The target is a phosphoesterase from an Erysipelotrichia bacterium, possibly one domain of a larger protein. The site is a patch of β-strands bordered by loops and a short stretch of helix.

Target sequence: MVNYTKIVVMSDSHGYSGNVYFVMDKEKDAHYMFHLGDVCDWPDIFDDLVIIKGNNDYFDLPDKIVTEIAGLRFFLIHSHRQSGFNLKNRLVDLAKENDCDIVLYGHTHMYNDEFVDGIRLLNPGSLYYNRDRSDIGYMIIEIFDDKKYTVTRKFL

The binder is a 125-residue nanobody, numbered sequentially rather than by an antibody scheme.

Starting sequence: QVQLVESGGGSVQAGGSLRLSCAASGRVSFLNEFAWFRQAPGKERENVAVINTLLGKTYYAESVKGRFTISRDNAKNTVYLQMNSLKPEDTAVYYCAARRLSFRLKTSEDKYKYWGQGTQVTVSS

The predicted pose of the binder on its target:
């Protein structure tokens, strides 16, 4: 009767693949695992990880993903091509163009969780180095019945 | 804890149609990439089709392109293979296989972790 979906979101590990493996092992009960770009390692070494292409990735990876999970529509992008002073407005425009509720993005090395014009913008920060000097970490999204969900920041 | 169960196999005359089903049960929400493989007597197992709804992509082996269609019903966790214009050379045991997606479609059998037991398709002249 109770439905539950767990999503792990990480980003910007920049070749520190041991940190990626650590998160994947710690959260191995998750239904989805996303890496939002700049993995900077051979993508084939990661089983069961969905990887978005970052600006420092040279392999054939998707530039974006639009998907529906448990009734919520997600837009996944690294955002390096949208960066600048209009980043958040550009992300909101992409979400609206794709009927998405939530944007998962990386690149900035800054944790973010905010609503802009009805769209939730989520950045898990970096698994390598955060510009605000916070500890390296990742994000867990837990979706329950009736589309209620929580977002939790986790640290290594 | 993941089970894949194929159904819909059988005998049909050349030019006919069959629809195979692969029901996935257990902890299956991770499974975003499904494939059909087939093995004819005396031959190696070969990929027939792949579907990945997360990437929005499908793949078909050249020998079945235009005749077979792979699809998925996400609500039922069931994958289908619609086989039209069947030929005697399509005779084989058909296997459903699944994996969690890494970053792009895989057609090699060693990349698939979960397998059904197979269903026989026989196409007579």
């Amino acid at each position: 009767m109770v439905n539950y979906t767990k999503i792990v979101v990480m980003s910007d590990s920049h070749g520190y693949s041991g940190n990626v493996y650590f998160v994947m092992d710690k959260e191995k009960d998750a239904h989805y695992m996303f890496h939002l770009g700049d993995v900077c390692d051979w993508p084939d070494i990661f089983d069961d990880l969905v990887i978005i292409k970052g600006n420092n990735d040279y392999f054939d990876l998707p530039d974006k993903i639009v998907t529906e999970i448990a009734g919520l529509r997600f837009f996944l992008i690294h955002s390096h091509r949208q960066s600048g002073f209009n980043l958040k407005n550009r992300l909101v425009d992409l979400a609206k163009e794709n009927d998405c509720d939530i944007v998962l993005y990386g690149h900035t090395h800054m944790y973010n969780d905010e609503f802009v014009d009805g769209i939730r913008l989520l950045n898990p920060g970096s698994l390598y180095y955060n510009r605000d000097r916070s500890d390296i970490g990742y994000m867990i999204i837990e979706i329950f019945d009736d589309k209620k969900y929580t977002v939790t920041r986790k640290f290594l | 804890q993941v089970q894949l169960v194929e159904s819909g196999g059988g005998s049909v005359q050349a030019g006919g149609s069959l629809r195979l089903s692969c029901a996935a049960s257990g902890r299956v929400s991770f499974l975003n990439e499904f494939a059909w493989f087939r093995q004819a007597p005396g031959k190696e197992r070969e990929n027939v089709a792949v579907i990945n709804t997360l990437l929005g992509k499908t793949y078909y082996a050249e020998s079945v392109k235009g005749r077979f269609t792979i699809s998925r019903d996400n609500a039922k966790n069931t994958v289908y293979l619609q086989m039209n214009s069947l030929k005697p050379e399509d005779t084989a045991v058909y296997y459903c296989a699944a994996r969690r997606l890494s970053f792009r479609l895989k057609t090699s059998e060693d990349k698939y972790k979960y397998w059904g037991q197979g269903t026989q398709v026989t196409v007579s002249s």

Every structure and binding outcome here comes from prediction, not experiment. Each design is made from the best so far, the template.

At the start, binder F30 in CDR1 rests on target H31. In CDR2, L54 covers the target's strand residues V50, I65 and T67, and L55 also meets I65. From CDR3, R100 lies against target D48, L101 against V50, and F103 against P43, D44 and L61, while K106 forms a salt bridge with D44.

The bottom line on L55I is poorer predicted binding. Leucine leans on target I65, whereas the isoleucine design has no reliable placement. The two are similarly hydrophobic, so the position of the branch probably matters.

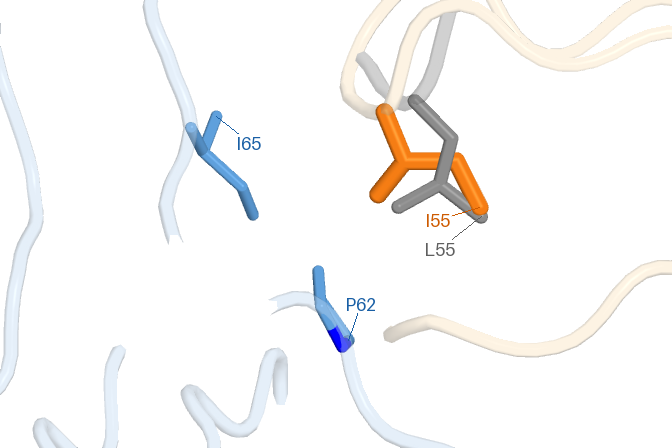
L55I beside target P62 and I65, with the old side chain gray, the new one orange and target residues blue. Only one of the repeated predictions is pictured each time, with dashes for its possible hydrogen bonds; a bond that most other predictions lack is treated as absent in the text.

The binder is altered by R27K, F30Y, L54R and K113R, and its modelled grip loosens greatly. No convincing complex emerges. Putting a charge where L54 covers target V50 and I65 is a plausible cause, but the swaps cannot be separated.

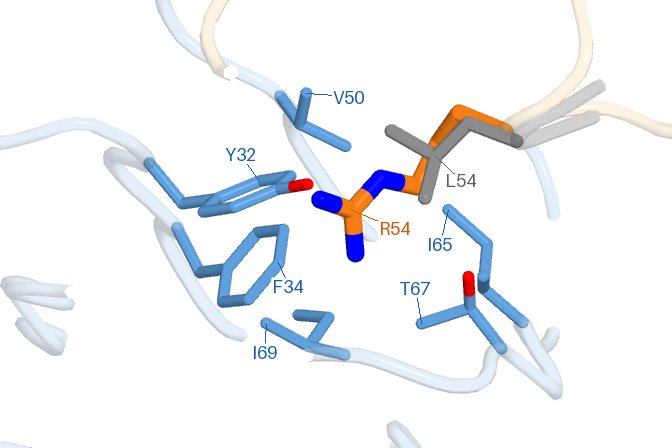
L54R laid onto the template's pose, near target F34, V50, I65 and T67.

With L54Y alone, the predicted interaction is undermined. The binder's position becomes uncertain, perhaps because tyrosine is too bulky for leucine's seat on target V50, I65 and T67.

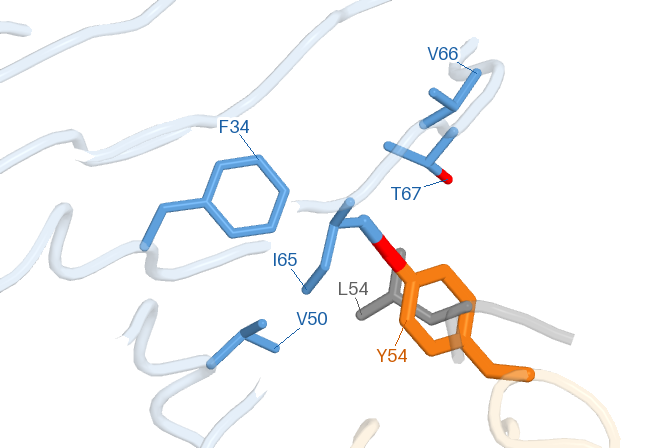
L54Y with target F34, V50, I65 and T67.

Applied together, F30Y and S102Y are predicted to be highly detrimental. One adds a hydroxyl beside target H31; the other puts a large ring where serine only grazes target D48, L49 and V50. Crowding is possible, though there is no dependable structure to show it.

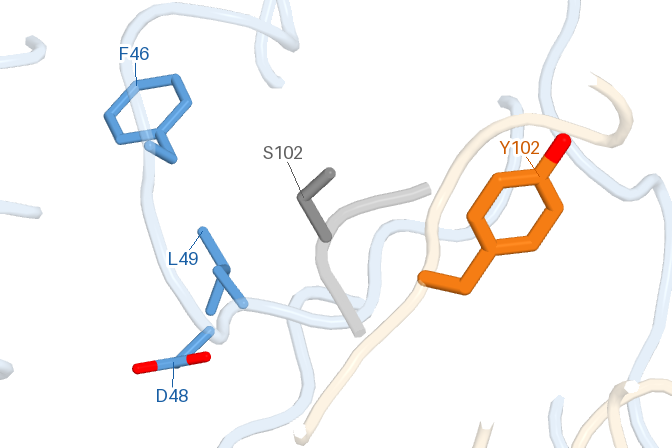
S102Y with target F46, D48 and L49.

For F30Q, L54T, L101I and S102E, the verdict is much poorer predicted binding. The binder finds no clear seat. Hydrophobic side chains at 30 and 54 turn polar, the branching changes against target V50, and an acid arrives near target D48; any of these could contribute.

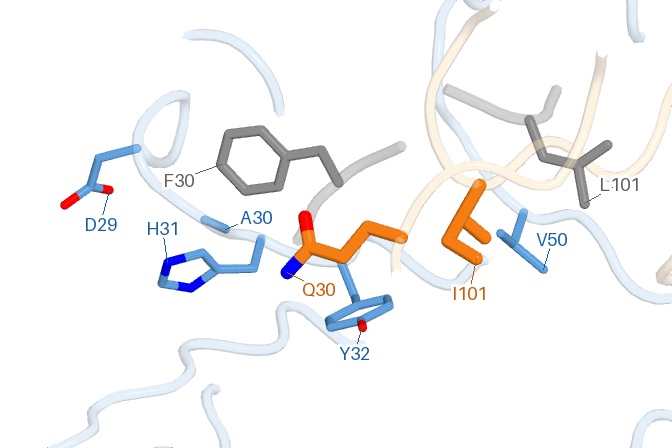
L101I and F30Q with target A30, H31, Y32 and V50.

Swapping in S29A, F30Y, R100F and S102A loosens the computed grip sharply. Binder R100 no longer offers a positive charge to target D48, but without a trustworthy complex the cause stays open.

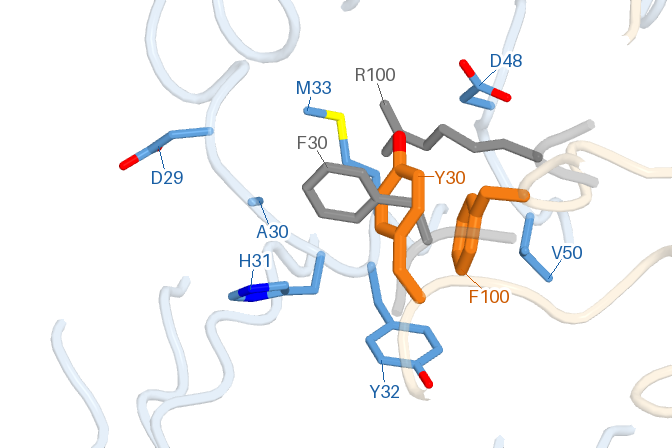
F30Y and R100F with target H31, Y32, D48 and V50.

Owing to S102R, the modelled interaction is weakened. Serine sits lightly against target D48, L49 and V50, while arginine leaves the docking unresolved. Its charge ought to suit D48, so I suspect a lack of room.

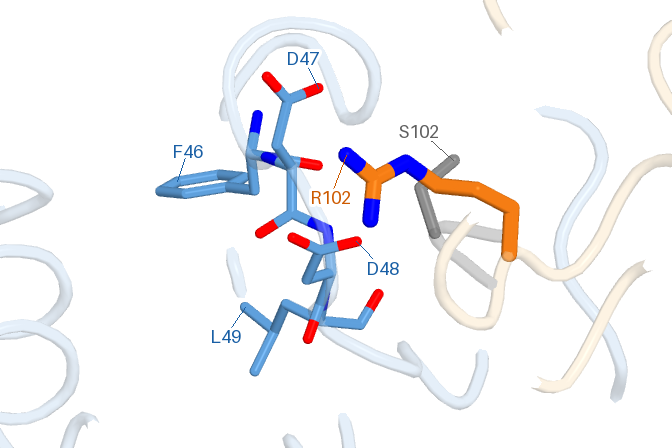
S102R laid onto the template's pose, near target F46, D47, D48 and L49.

In this binder, L101P is predicted to benefit binding. Proline keeps leucine's contact with target V50 and adds target Y32. Its ring packs well against aromatics and may also stiffen CDR3. This design becomes the template.

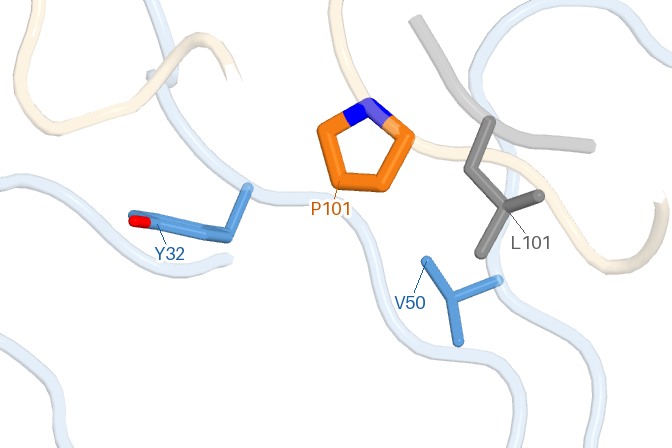
L101P with target Y32 and V50.

The upshot of N32D with F103T is improved predicted binding. Binder N32 only brushes target Y32, whereas aspartate hydrogen-bonds to it. At 103, threonine gives up the ring's packing on target P43, D44 and I51 but keeps L61. It pairs main chain to main chain with target L49 and hydrogen-bonds to the backbone of I51, suggesting that a smaller residue lets CDR3 settle along the strand.

Elsewhere, binder R100 gains target H31 and the K28 backbone, R104 reaches target P43, and K106 loses its bridge to target D44. Neither swap can take sole credit, and both are carried forward.

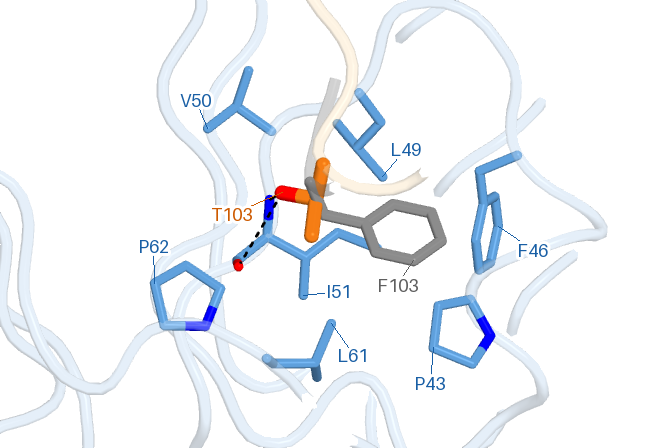
F103T with target P43, L49, I51 and L61.

The template is altered by F30G, and its predicted grip tightens. Glycine gives up nearly all the ring's contact with target H31 and Y32, and binder R27 loses its bond to the target Y4 backbone. However, binder S29 now hydrogen-bonds to target T5 and rests on H31, while binder D32 packs against target Y32. Removing the ring may let its neighbours fit more closely. Glycine stays.

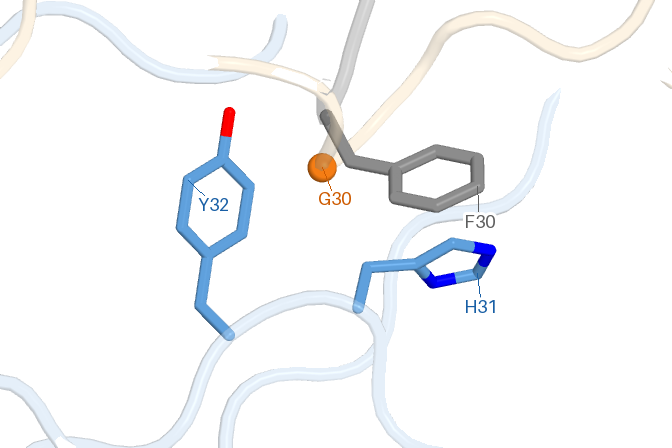
F30G with target H31 and Y32.

With R27H, S29Y, L54Y and K111N, the computed interaction is severely undermined. No reliable arrangement remains. The swaps remove the serine bonded to target T5 and a lysine now bridging to target D47, and they repeat L54Y, already unfavorable alone.

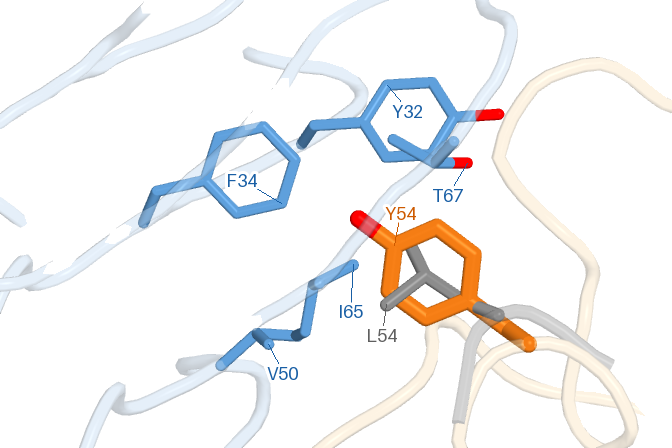
L54Y with target Y32, F34, V50, I65 and T67.

Applied to the template, K106D is predicted to be detrimental. Here lysine forms a salt bridge with target D47 and a hydrogen bond to the F46 backbone. Aspartate makes no lasting contact, presumably being too short and repelled by this acidic loop. Binder K111 also loses its packing against D47.

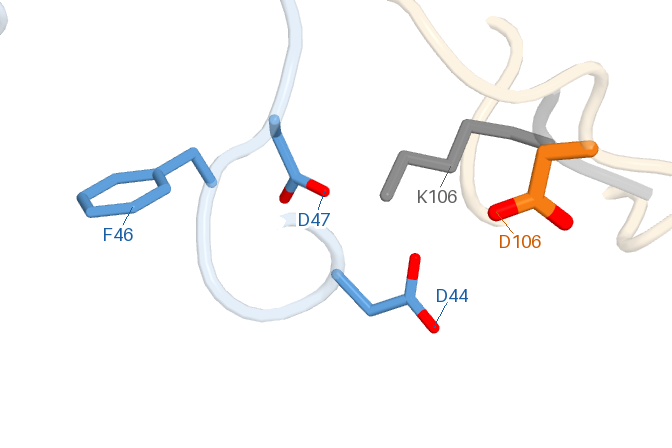
K106D with target D44, F46 and D47.

The bottom line on S29A is that predicted binding is essentially unaffected. Alanine keeps the contact with target H31 but loses the hydrogen bond to T5, so that bond appears dispensable. The template retains serine.

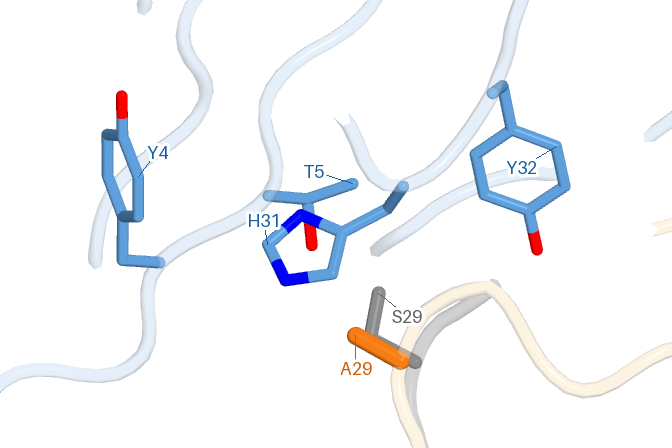
S29A with target Y4, T5, H31 and Y32.

The binder takes on S29T, L54V, R100M and R104Y, and its modelled grip tightens. T29 packs against target T5 instead of hydrogen-bonding to it. V54 keeps target Y32 and F34 while trading V50 and I65 for T67. M100 lies along target Y32 and D48, giving up arginine's backbone hydrogen bonds and its salt bridge to D48. Y104 stays on target P43 and D44, exchanging a salt bridge with D44 for a hydrogen bond to the D60 backbone.

Meanwhile, binder K106 regains target D44 but releases the F46 backbone, and T103 takes over from S102 a bond to the target L49 backbone. The gain belongs to the set, and all four swaps enter the template.

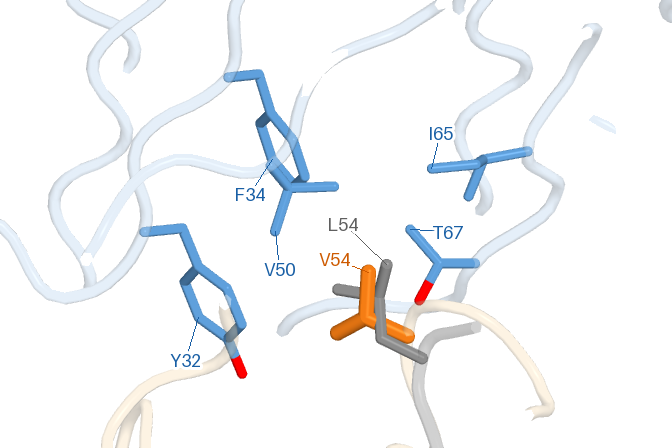
L54V with target Y32, F34, V50, I65 and T67.

Due to L55R and R99K, the predicted interaction is greatly weakened. The binder can no longer be placed with confidence. A charge replaces the leucine on target I65, and lysine may not reproduce arginine's hold on target D48 and the D47 backbone. Either could be responsible.

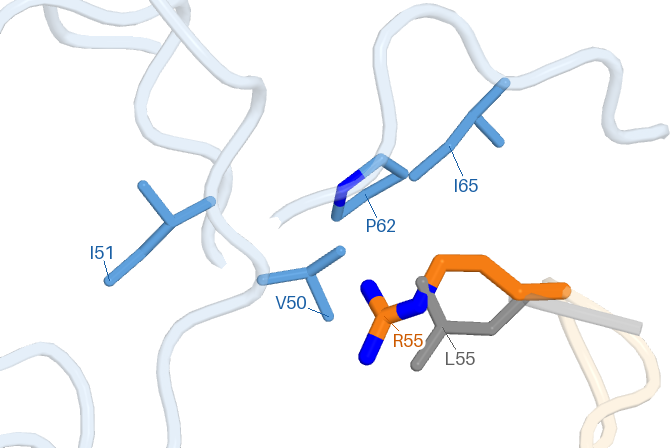
L55R laid onto the template's pose, near target V50, I51, P62 and I65.

The reversion M100R is predicted to be about neutral. Arginine keeps the packing on target D48 but loses Y32, and its earlier salt bridge does not return. Methionine therefore seems inessential to the earlier gain, though it stays in the template.

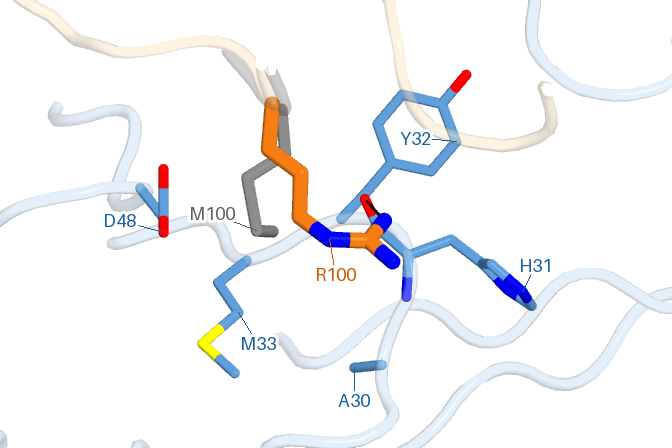
M100R with target A30, H31, Y32 and D48.

For L55Y, R99N, Y104F and K111E, the result is far poorer predicted binding. Y55 keeps target I65 and adds V50, but N99 scarcely reaches target D48, and F104 lacks the hydroxyl to bond with the target D60 backbone. E111 puts a like charge beside target D47, and binder K106 shifts from D44 and D47 to D48. Disrupted charge pairing is a likely cause, though no swap is isolated.

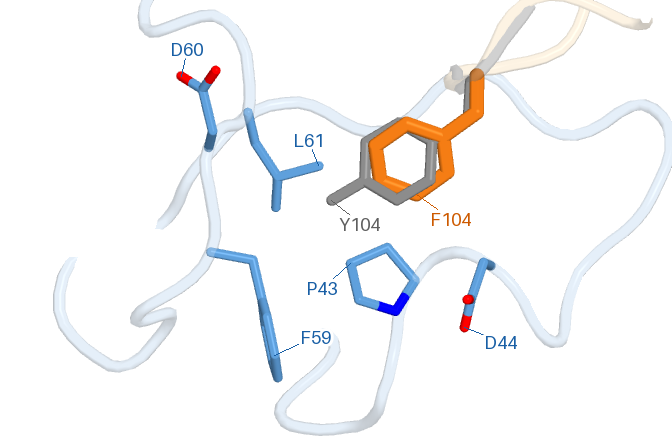
Y104F with target P43, D44, F59, D60 and L61.

The best design overall carries S29T, F30G, N32D, L54V, R100M, L101P, F103T and R104Y. It is predicted to bind far better than the start, with a confidently modelled interface.

Final sequence: QVQLVESGGGSVQAGGSLRLSCAASGRVTGLDEFAWFRQAPGKERENVAVINTVLGKTYYAESVKGRFTISRDNAKNTVYLQMNSLKPEDTAVYYCAARMPSTYLKTSEDKYKYWGQGTQVTVSS

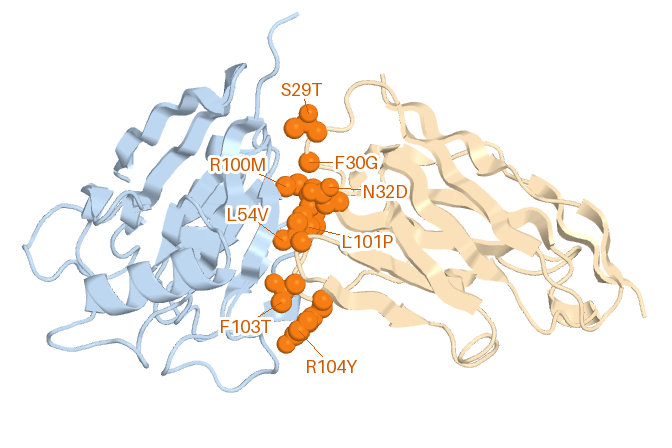
The whole final complex, with the target pale blue, the binder pale orange and side chains that differ from the start as orange spheres.

Against this target, the predictions favor an interface carried mainly by CDR3. Its basic residues R99, K106 and K111 meet the target's acidic D44, D47 and D48, and proline at 101 fits against target Y32 and V50. Threonine at 103 and tyrosine at 104 bond to the target's backbone, while CDR1's aspartate at 32 bonds to target Y32, although these three are supported only in combinations. On the target's strands, the models prefer modest aliphatic side chains: valine or leucine at binder 54, and leucine at 55. Glycine outdoes phenylalanine at 30, position 29 tolerates small residues, and 100 accepts methionine or arginine.

The predictions argue against tyrosine at 54, isoleucine at 55, arginine at 102 and aspartate at 106. Less directly, they discourage charges at 54 and 55, other bulky residues at 102, and giving up the positive charge at 99 or 111.